User: The target is a bacterial DUF6398 domain-containing protein.

Target sequence: MNEKEEKQERAEDISNLINEFCNRYLNDDLQGYAMKLLERLTRKRTYSITSGRIEIWASAIIWVIARLNFLFDSQNSNNISTDTICDFFDTKKSTVGNRATDIEKACKIRMGEEGLCNSEISDSLSFVQLPNGIVLTKRMAKEAGLL

Starting binder: SEEEEEELLRLLRKVAKKFEKSLDKAMKKAQEPEGSDDEQRRKFQREVKKADKKGVKELKQIIKEHPEAYEALKEEILQ

Predicted complex (target, then binder):
Amino acid sequence: MNEKEEKQERAEDISNLINEFCNRYLNDDLQGYAMKLLERLTRKRTYSITSGRIEIWASAIIWVIARLNFLFDSQNSNNISTDTICDFFDTKKSTVGNRATDIEKACKIRMGEEGLCNSEISDSLSFVQLPNGIVLTKRMAKEAGLL
Amino acid sequence: SEEEEEELLRLLRKVAKKFEKSLDKAMKKAQEPEGSDDEQRRKFQREVKKADKKGVKELKQIIKEHPEAYEALKEEILQ
């Protein structure tokens, strides 16, 4: 079995774990963001998911998505805690938190990362410069019909 | 008219500057080394959302008050 095939089988195992968590605690949209992040990780050549516990990878991926979508905020309708994530997967918060930070660095993930959070978040944290030099958030430009 | 277009641009620039100041304030708070990282990110998002909502509301009102100038600007920007 070559490295590409090993990564794909590993990704399927991690995907199944993510799906189980999202079905219980989240929703289809958030599951989609988690799967997109897993896809990005599977394609990384310099950062591999082929080692370590799949539960740590699943926990860390969900942790990144929760952070990007502000699910740790008690005012969020999909509020969850880091305890909820780590208890579900039988993982340690320090280990998962560190892995989540490593994932963000490896994939160059920023707050408002397109494809990993809803468009309200990404549009409010993305800036565009219009031809006349005015800088607006992407959301402001769209609402004004200038984008 | 040209005067109306210049007034529209002035008002839009004022809205953009007000948002930029709000964002600068929120970013400075998020950069402080002693605060909780997750708490600072939550506060940052709330301040940006508030400023964004206010800016969109002001933009729409300005556009509503200057409809011909807005159409001229839109054509210039989107070409």

All structures and outcomes here are computed from a structural model, so they are plausible but unverified by measurement.

In the first round, does Gln45Gly leave binding intact? The binder's Gln45, in helix 2, rests against target Phe70.

Expert: Yes, and it improves predicted binding. Gly45 only grazes Phe70, but binder Arg46 now reaches target Asp73 and Gln75, and binder Val15 meets target Met140. Removing the side chain may let the helix settle closer. This design becomes the reference, which each round builds on until something beats it.

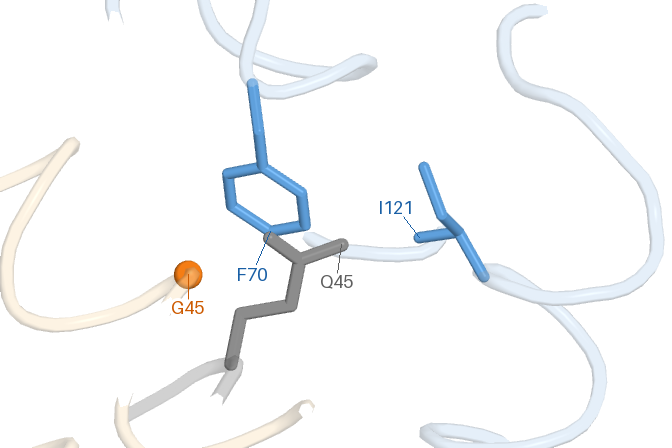
Gln45Gly near target Phe70 and Ile121, with the old side chain gray, the new residue orange and the target blue. The close-ups each come from a single predicted structure, whose polar contacts are dashed; the description keeps to bonds found in a majority of the models.

User: If Phe44Trp+Leu78Asn were made, would binding suffer? Phe44 lies against target Phe70, Met111 and Leu125, and Leu78, in helix 3, against target Leu146 and Leu147.

Expert: Yes, predicted binding would suffer. Trp44 keeps the same partners, while Asn78 has no lasting contact. A polar amide probably suits those leucines poorly, though the bulkier ring could share the blame.

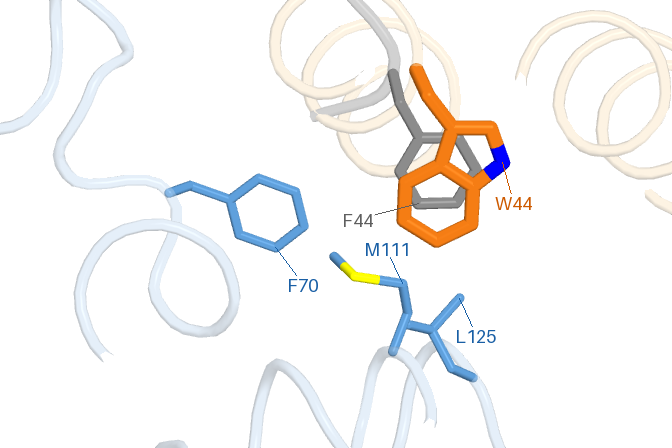
Phe44Trp beside target Phe70, Met111 and Leu125.

User: How would Asp52Tyr change engagement? Asp52, in helix 2, hydrogen-bonds to target Ser124 and forms a salt bridge with target Arg139.

Expert: It greatly weakens predicted engagement, leaving no reliable bound structure. A large neutral ring probably cannot replace a compact carboxylate between these polar partners.

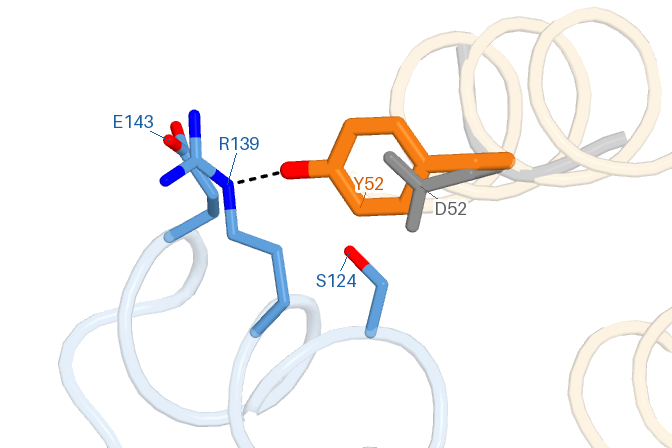
Asp52Tyr with target Ser124, Arg139 and Glu143.

User: With Leu73Ser, would the binder hold on more firmly? Leu73, in helix 3, only brushes target Asn132.

Expert: No, less firmly in the prediction. Ser73 makes no steady contact, and binder Val15 and Arg46 lose theirs. So small an original contact hardly explains this; the leucine may support the binder's own fold.

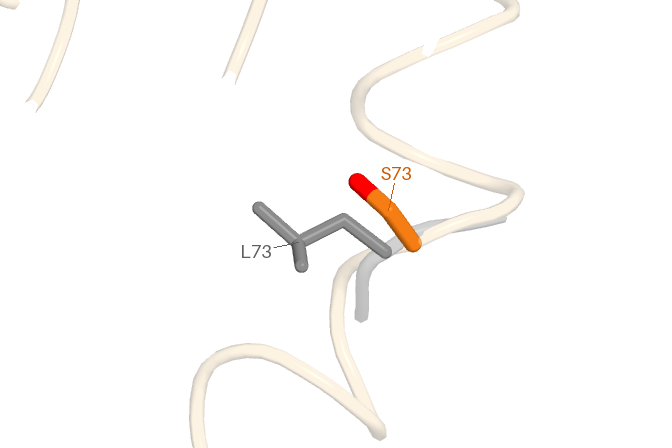
Leu73Ser, with the old binder laid onto the new pose and no target residue near enough to draw.

User: Does Lys74Asp+Leu78Gln leave binding intact? Both original helix 3 residues touch target Leu146, and Leu78 also touches target Leu147.

Expert: No, it impairs predicted binding. Both replacements only skim the target around Gly145. These polar side chains probably cover the leucines less well, but their effects cannot be separated.

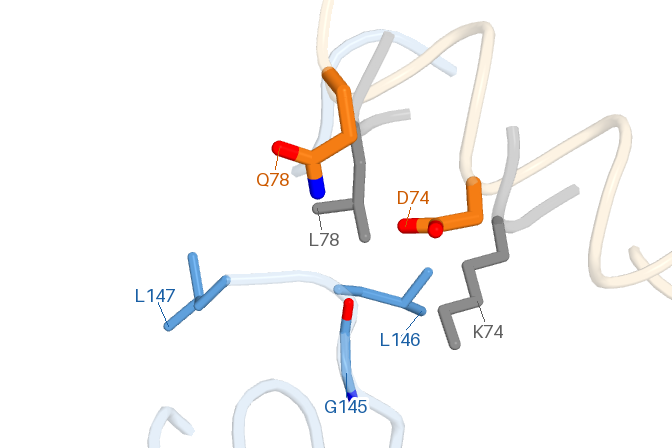
Lys74Asp+Leu78Gln near target Gly145, Leu146 and Leu147.

User: If Arg46His+Ile77Met were made, would binding suffer? Arg46 touches target Gln75 and pairs with target Asp73, while Ile77 nestles among target Leu130, Pro131, Asn132 and Leu146.

Expert: Yes, it is predicted to suffer. His46, shorter and mostly neutral, loses both partners, and Met77 keeps all but Asn132. Either loss could be responsible.

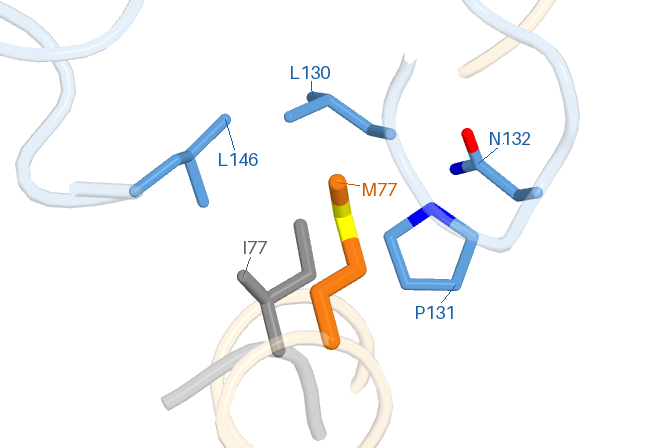
Ile77Met among target Leu130, Pro131, Asn132 and Leu146.

User: How would Lys74Met change engagement? Lys74 leans on target Leu146.

Expert: It sharply weakens predicted engagement, and no trustworthy pose emerges. The contacts do not explain this, since methionine would ordinarily suit a neighboring leucine.

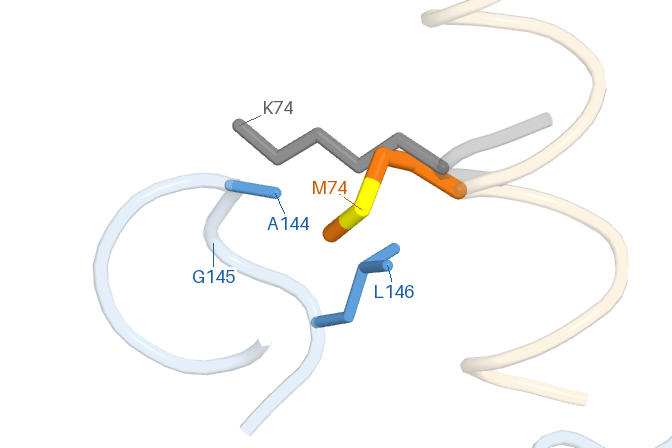
Lys74Met near target Ala144, Gly145 and Leu146.

User: Would Ile77Leu give a firmer hold? Ile77 sits against target Leu130, Pro131, Asn132 and Leu146.

Expert: No, the modelled hold is less firm. Like methionine, leucine misses Asn132, and binder Val15 and Arg46 also come away from the target. Both replacements are hydrophobic, so isoleucine's branching close to the backbone may be what fits here.

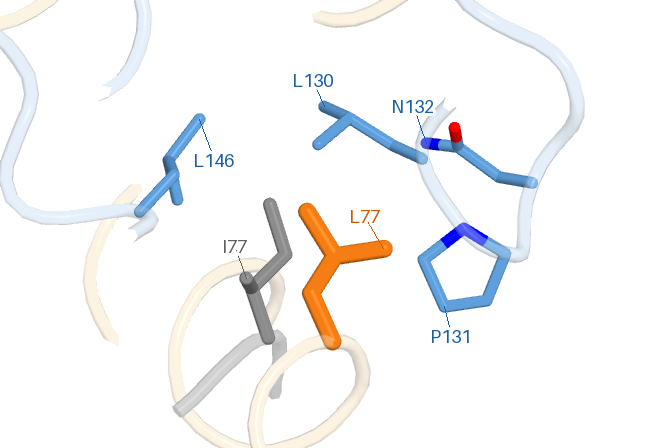
Ile77Leu among target Leu130, Pro131, Asn132 and Leu146.

User: Does Ile63Thr leave binding intact? Ile63, late in helix 2, covers target Ala144.

Expert: No, computed binding is impaired. Thr63 loses Ala144, and new contacts elsewhere do not compensate. Threonine is probably too short and polar to cover the alanine's methyl group.

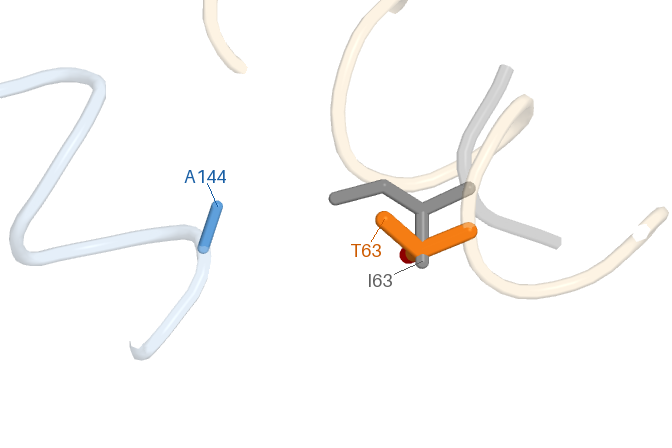
Ile63Thr beside target Ala144.

User: If Gly55Gln were made, would binding suffer? Gly55, in helix 2, makes only glancing contact with target Met140.

Expert: No, predicted binding would hold about steady. Gln55 lies against Met140, while binder Arg46 loses target Gln75. There seems to be room for a side chain, but the added contact brings no clear benefit, so the reference keeps glycine.

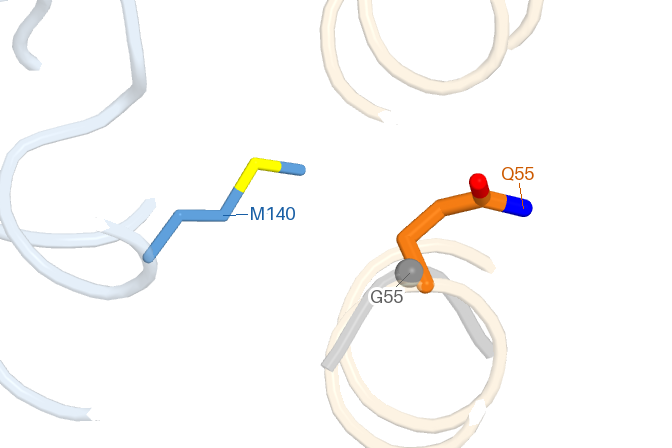
Gly55Gln beside target Met140.

User: How would Val56Trp change engagement? The next residue along, Val56, touches target Arg139 and Glu143.

Expert: It severely weakens predicted engagement, with no dependable placement of the binder. The large indole probably cannot fit where valine tucks against those charged side chains.

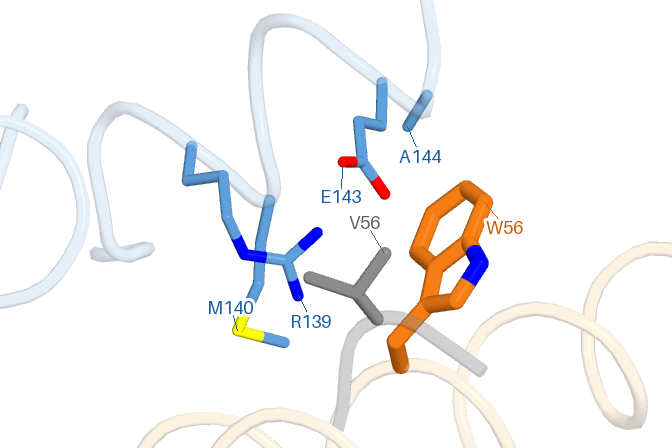
Val56Trp with target Arg139, Met140, Glu143 and Ala144.

User: Would Arg46Ala make the binder hold more firmly? Arg46 contacts target Gln75 and forms the salt bridge with target Asp73.

Expert: No, a looser hold is predicted. Ala46 reaches neither residue, just as histidine does not. With the mutation isolated this time, the result suggests that arginine's length and positive charge matter at this loop.

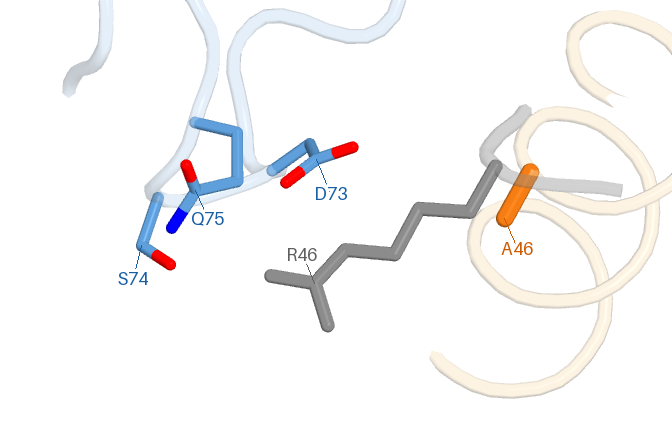
Arg46Ala near target Asp73, Ser74 and Gln75.

User: Does Tyr70Asn leave binding intact? Tyr70, in helix 3, lies against target Ala144 and hydrogen-bonds to its backbone.

Expert: No, it impairs modelled binding. Asn70 keeps the hydrogen bond but loses the packing, which suggests that the aromatic ring contributes something a polar group alone cannot.

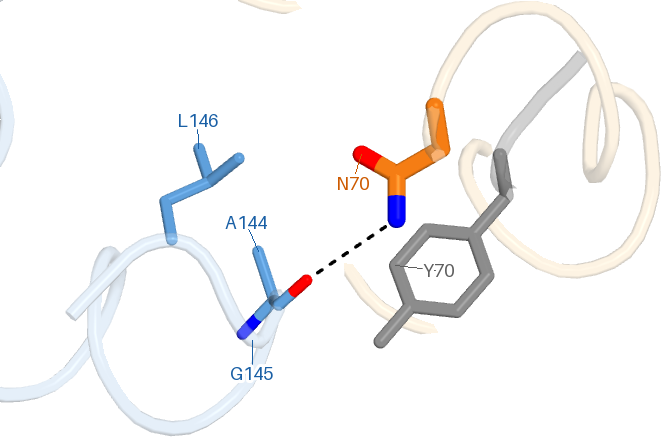
Tyr70Asn near target Ala144, Gly145 and Leu146.

User: If Gly45Glu were made, would binding suffer? The reference's Gly45 just grazes target Phe70.

Expert: Yes, badly in the prediction, and no convincing complex forms. Glycine also beats glutamine here, so space is probably tight, and a charge beside the phenyl ring may add a further penalty.

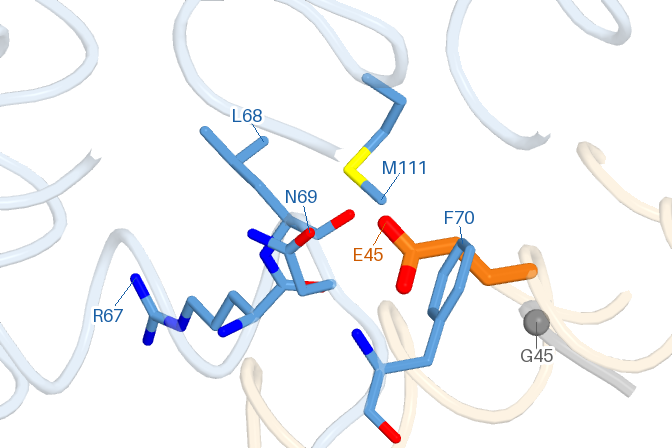
Gly45Glu laid onto the earlier design's pose, near target Arg67, Leu68, Asn69, Phe70 and Met111.

User: How would Leu59Pro change engagement? Leu59, within helix 2, presses on target Met140 and Ala144.

Expert: It drastically weakens predicted engagement, and the binder has no reliable pose. Proline likely distorts the helix, since it lacks a backbone hydrogen-bond donor, and it also removes leucine's hydrophobic reach.

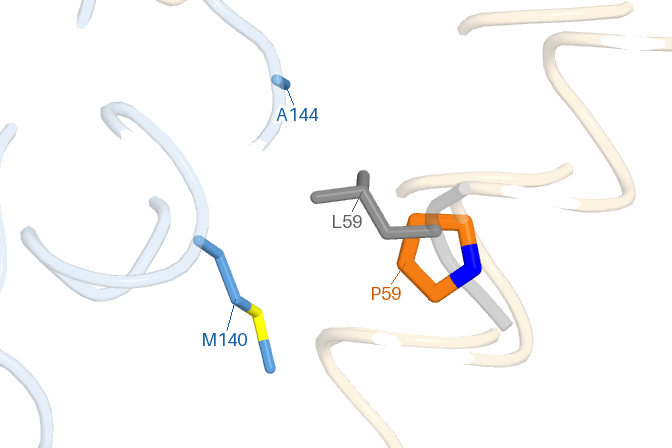
Leu59Pro laid onto the earlier design's pose, near target Met140 and Ala144.

User: With Ala16Leu+Lys74Met, would the binder hold more firmly? Ala16, in helix 1, scarcely reaches target Val135 and Leu136, and Lys74 rests on target Leu146.

Expert: Yes, far more firmly in the prediction, and both mutations enter the reference. Leu16 packs against target Phe127, Val135 and Leu136, while Met74 touches target Gly145 and Leu146. Binder Leu23 gives up its contact with Phe127.

Since Lys74Met alone fares so poorly, Leu16 appears to make the difference, probably by filling a hydrophobic space that alanine leaves open. Whether Met74 helps alongside it is unknown, because Ala16Leu is not tested alone.

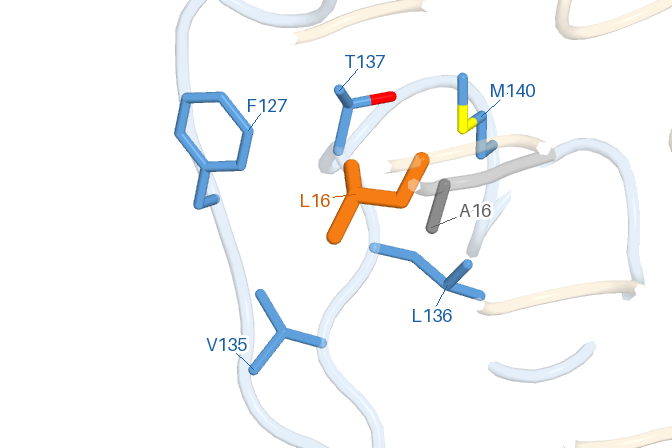
Ala16Leu among target Phe127, Val135, Leu136, Thr137 and Met140.

User: Does Asp52Val leave binding intact? In this reference, Asp52 touches and hydrogen-bonds to target Ser124.

Expert: No, it greatly impairs predicted binding, leaving no credible pose. Small valine fails as large tyrosine does, so size alone is an unlikely cause. The spot beside target Ser124 and Arg139 seems to favor the carboxylate.

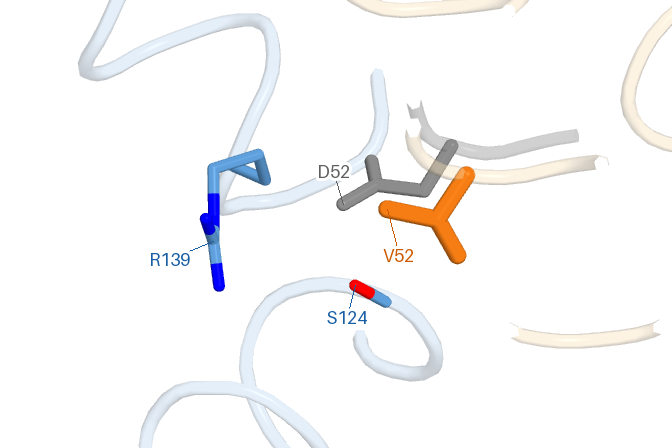
Asp52Val laid onto the earlier design's pose, near target Ser124 and Arg139.

User: If Arg42Gly were made, would binding suffer? Arg42, in helix 2, lies against target Phe72 and Asp73 and hydrogen-bonds to the Phe72 backbone.

Expert: No, predicted binding would actually improve, and this becomes the reference. Gly42 hardly touches either residue, but binder Asp38 now meets target Ser81 and hydrogen-bonds to both the side chain and backbone of target Thr82. Binder Arg41 is also no longer close to the like charge of target Arg67.

Removing the long side chain may let this end of the helix seat better, which seems to outweigh losing both Arg42's hydrogen bond and the one from binder Asp52 to target Ser124.

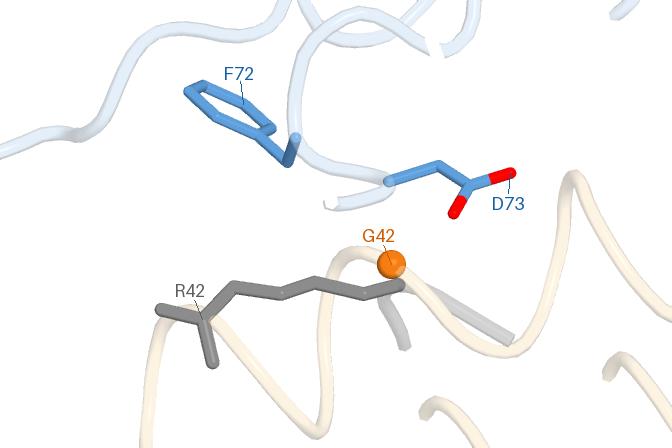
Arg42Gly beside target Phe72 and Asp73.

User: How would Glu75Thr+Ile77Pro change engagement? Glu75 has no stable target contact, while Ile77 packs against target Leu130, Pro131, Asn132 and Leu146.

Expert: It weakens predicted engagement, so the reference stays. Neither new residue keeps steady contact, and binder Leu73 loses target Leu146. Proline is the likelier cause, as it gives up isoleucine's packing and may fray helix 3, though the two mutations are not separated.

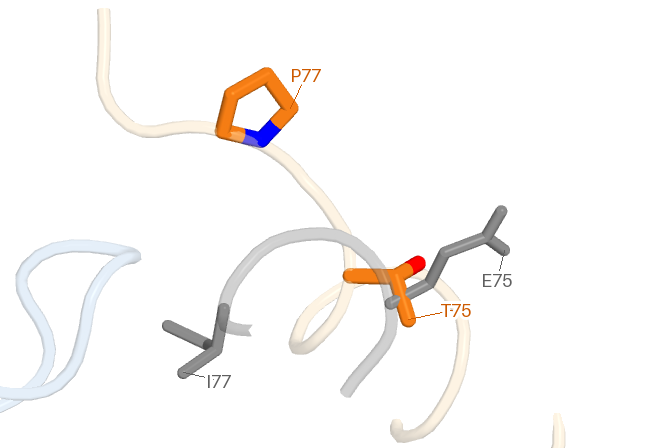
Glu75Thr+Ile77Pro, with the old binder laid onto the new pose and no target residue near enough to draw.

User: Which design is best overall?

Expert: It is the one carrying Ala16Leu+Arg42Gly+Gln45Gly+Lys74Met, predicted to bind far better than the start, with a confidently modelled interface.

Final binder: SEEEEEELLRLLRKVLKKFEKSLDKAMKKAQEPEGSDDEQRGKFGREVKKADKKGVKELKQIIKEHPEAYEALMEEILQ

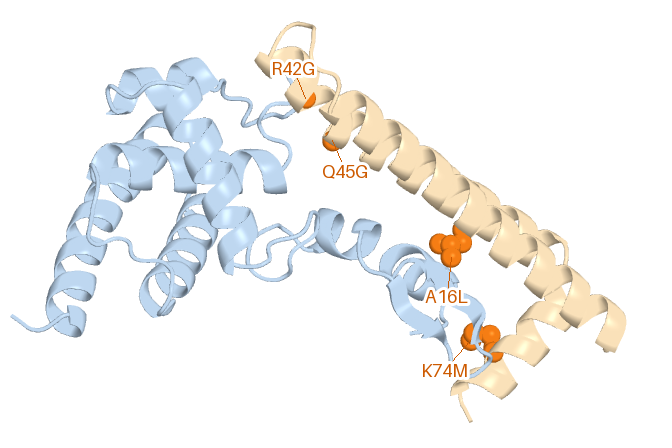
The whole final complex, with the target pale blue, the binder pale orange and side chains that differ from the start as orange spheres.

User: What does this target want from a binder?

Expert: The predictions favor well-fitted hydrophobic side chains across much of the interface. Binder Leu16 covers target Phe127, Val135 and Leu136, with binder Phe19 alongside. Binder Leu59, Ile63 and Tyr70 cover the target helix around Met140 and Ala144, and binder Ile77 fits among target Leu130, Pro131, Asn132 and Leu146 better than leucine does.

They also favor specific polar partners: binder Asp52 by target Ser124 and Arg139, binder Arg46 by target Asp73, and, judging from contacts alone, binder Asp38 by target Thr82. Facing the target loop around Phe70 and Phe72, they favor glycine at binder positions 42 and 45, apparently letting neighbors come closer.

The changes they disfavor are great bulk at binder position 56, glutamate at 45, loss of the charges at 46 and 52, small polar replacements at 63, 70 and 73, and proline within the contacting helices. Methionine at 74 is supported only in the company of Leu16.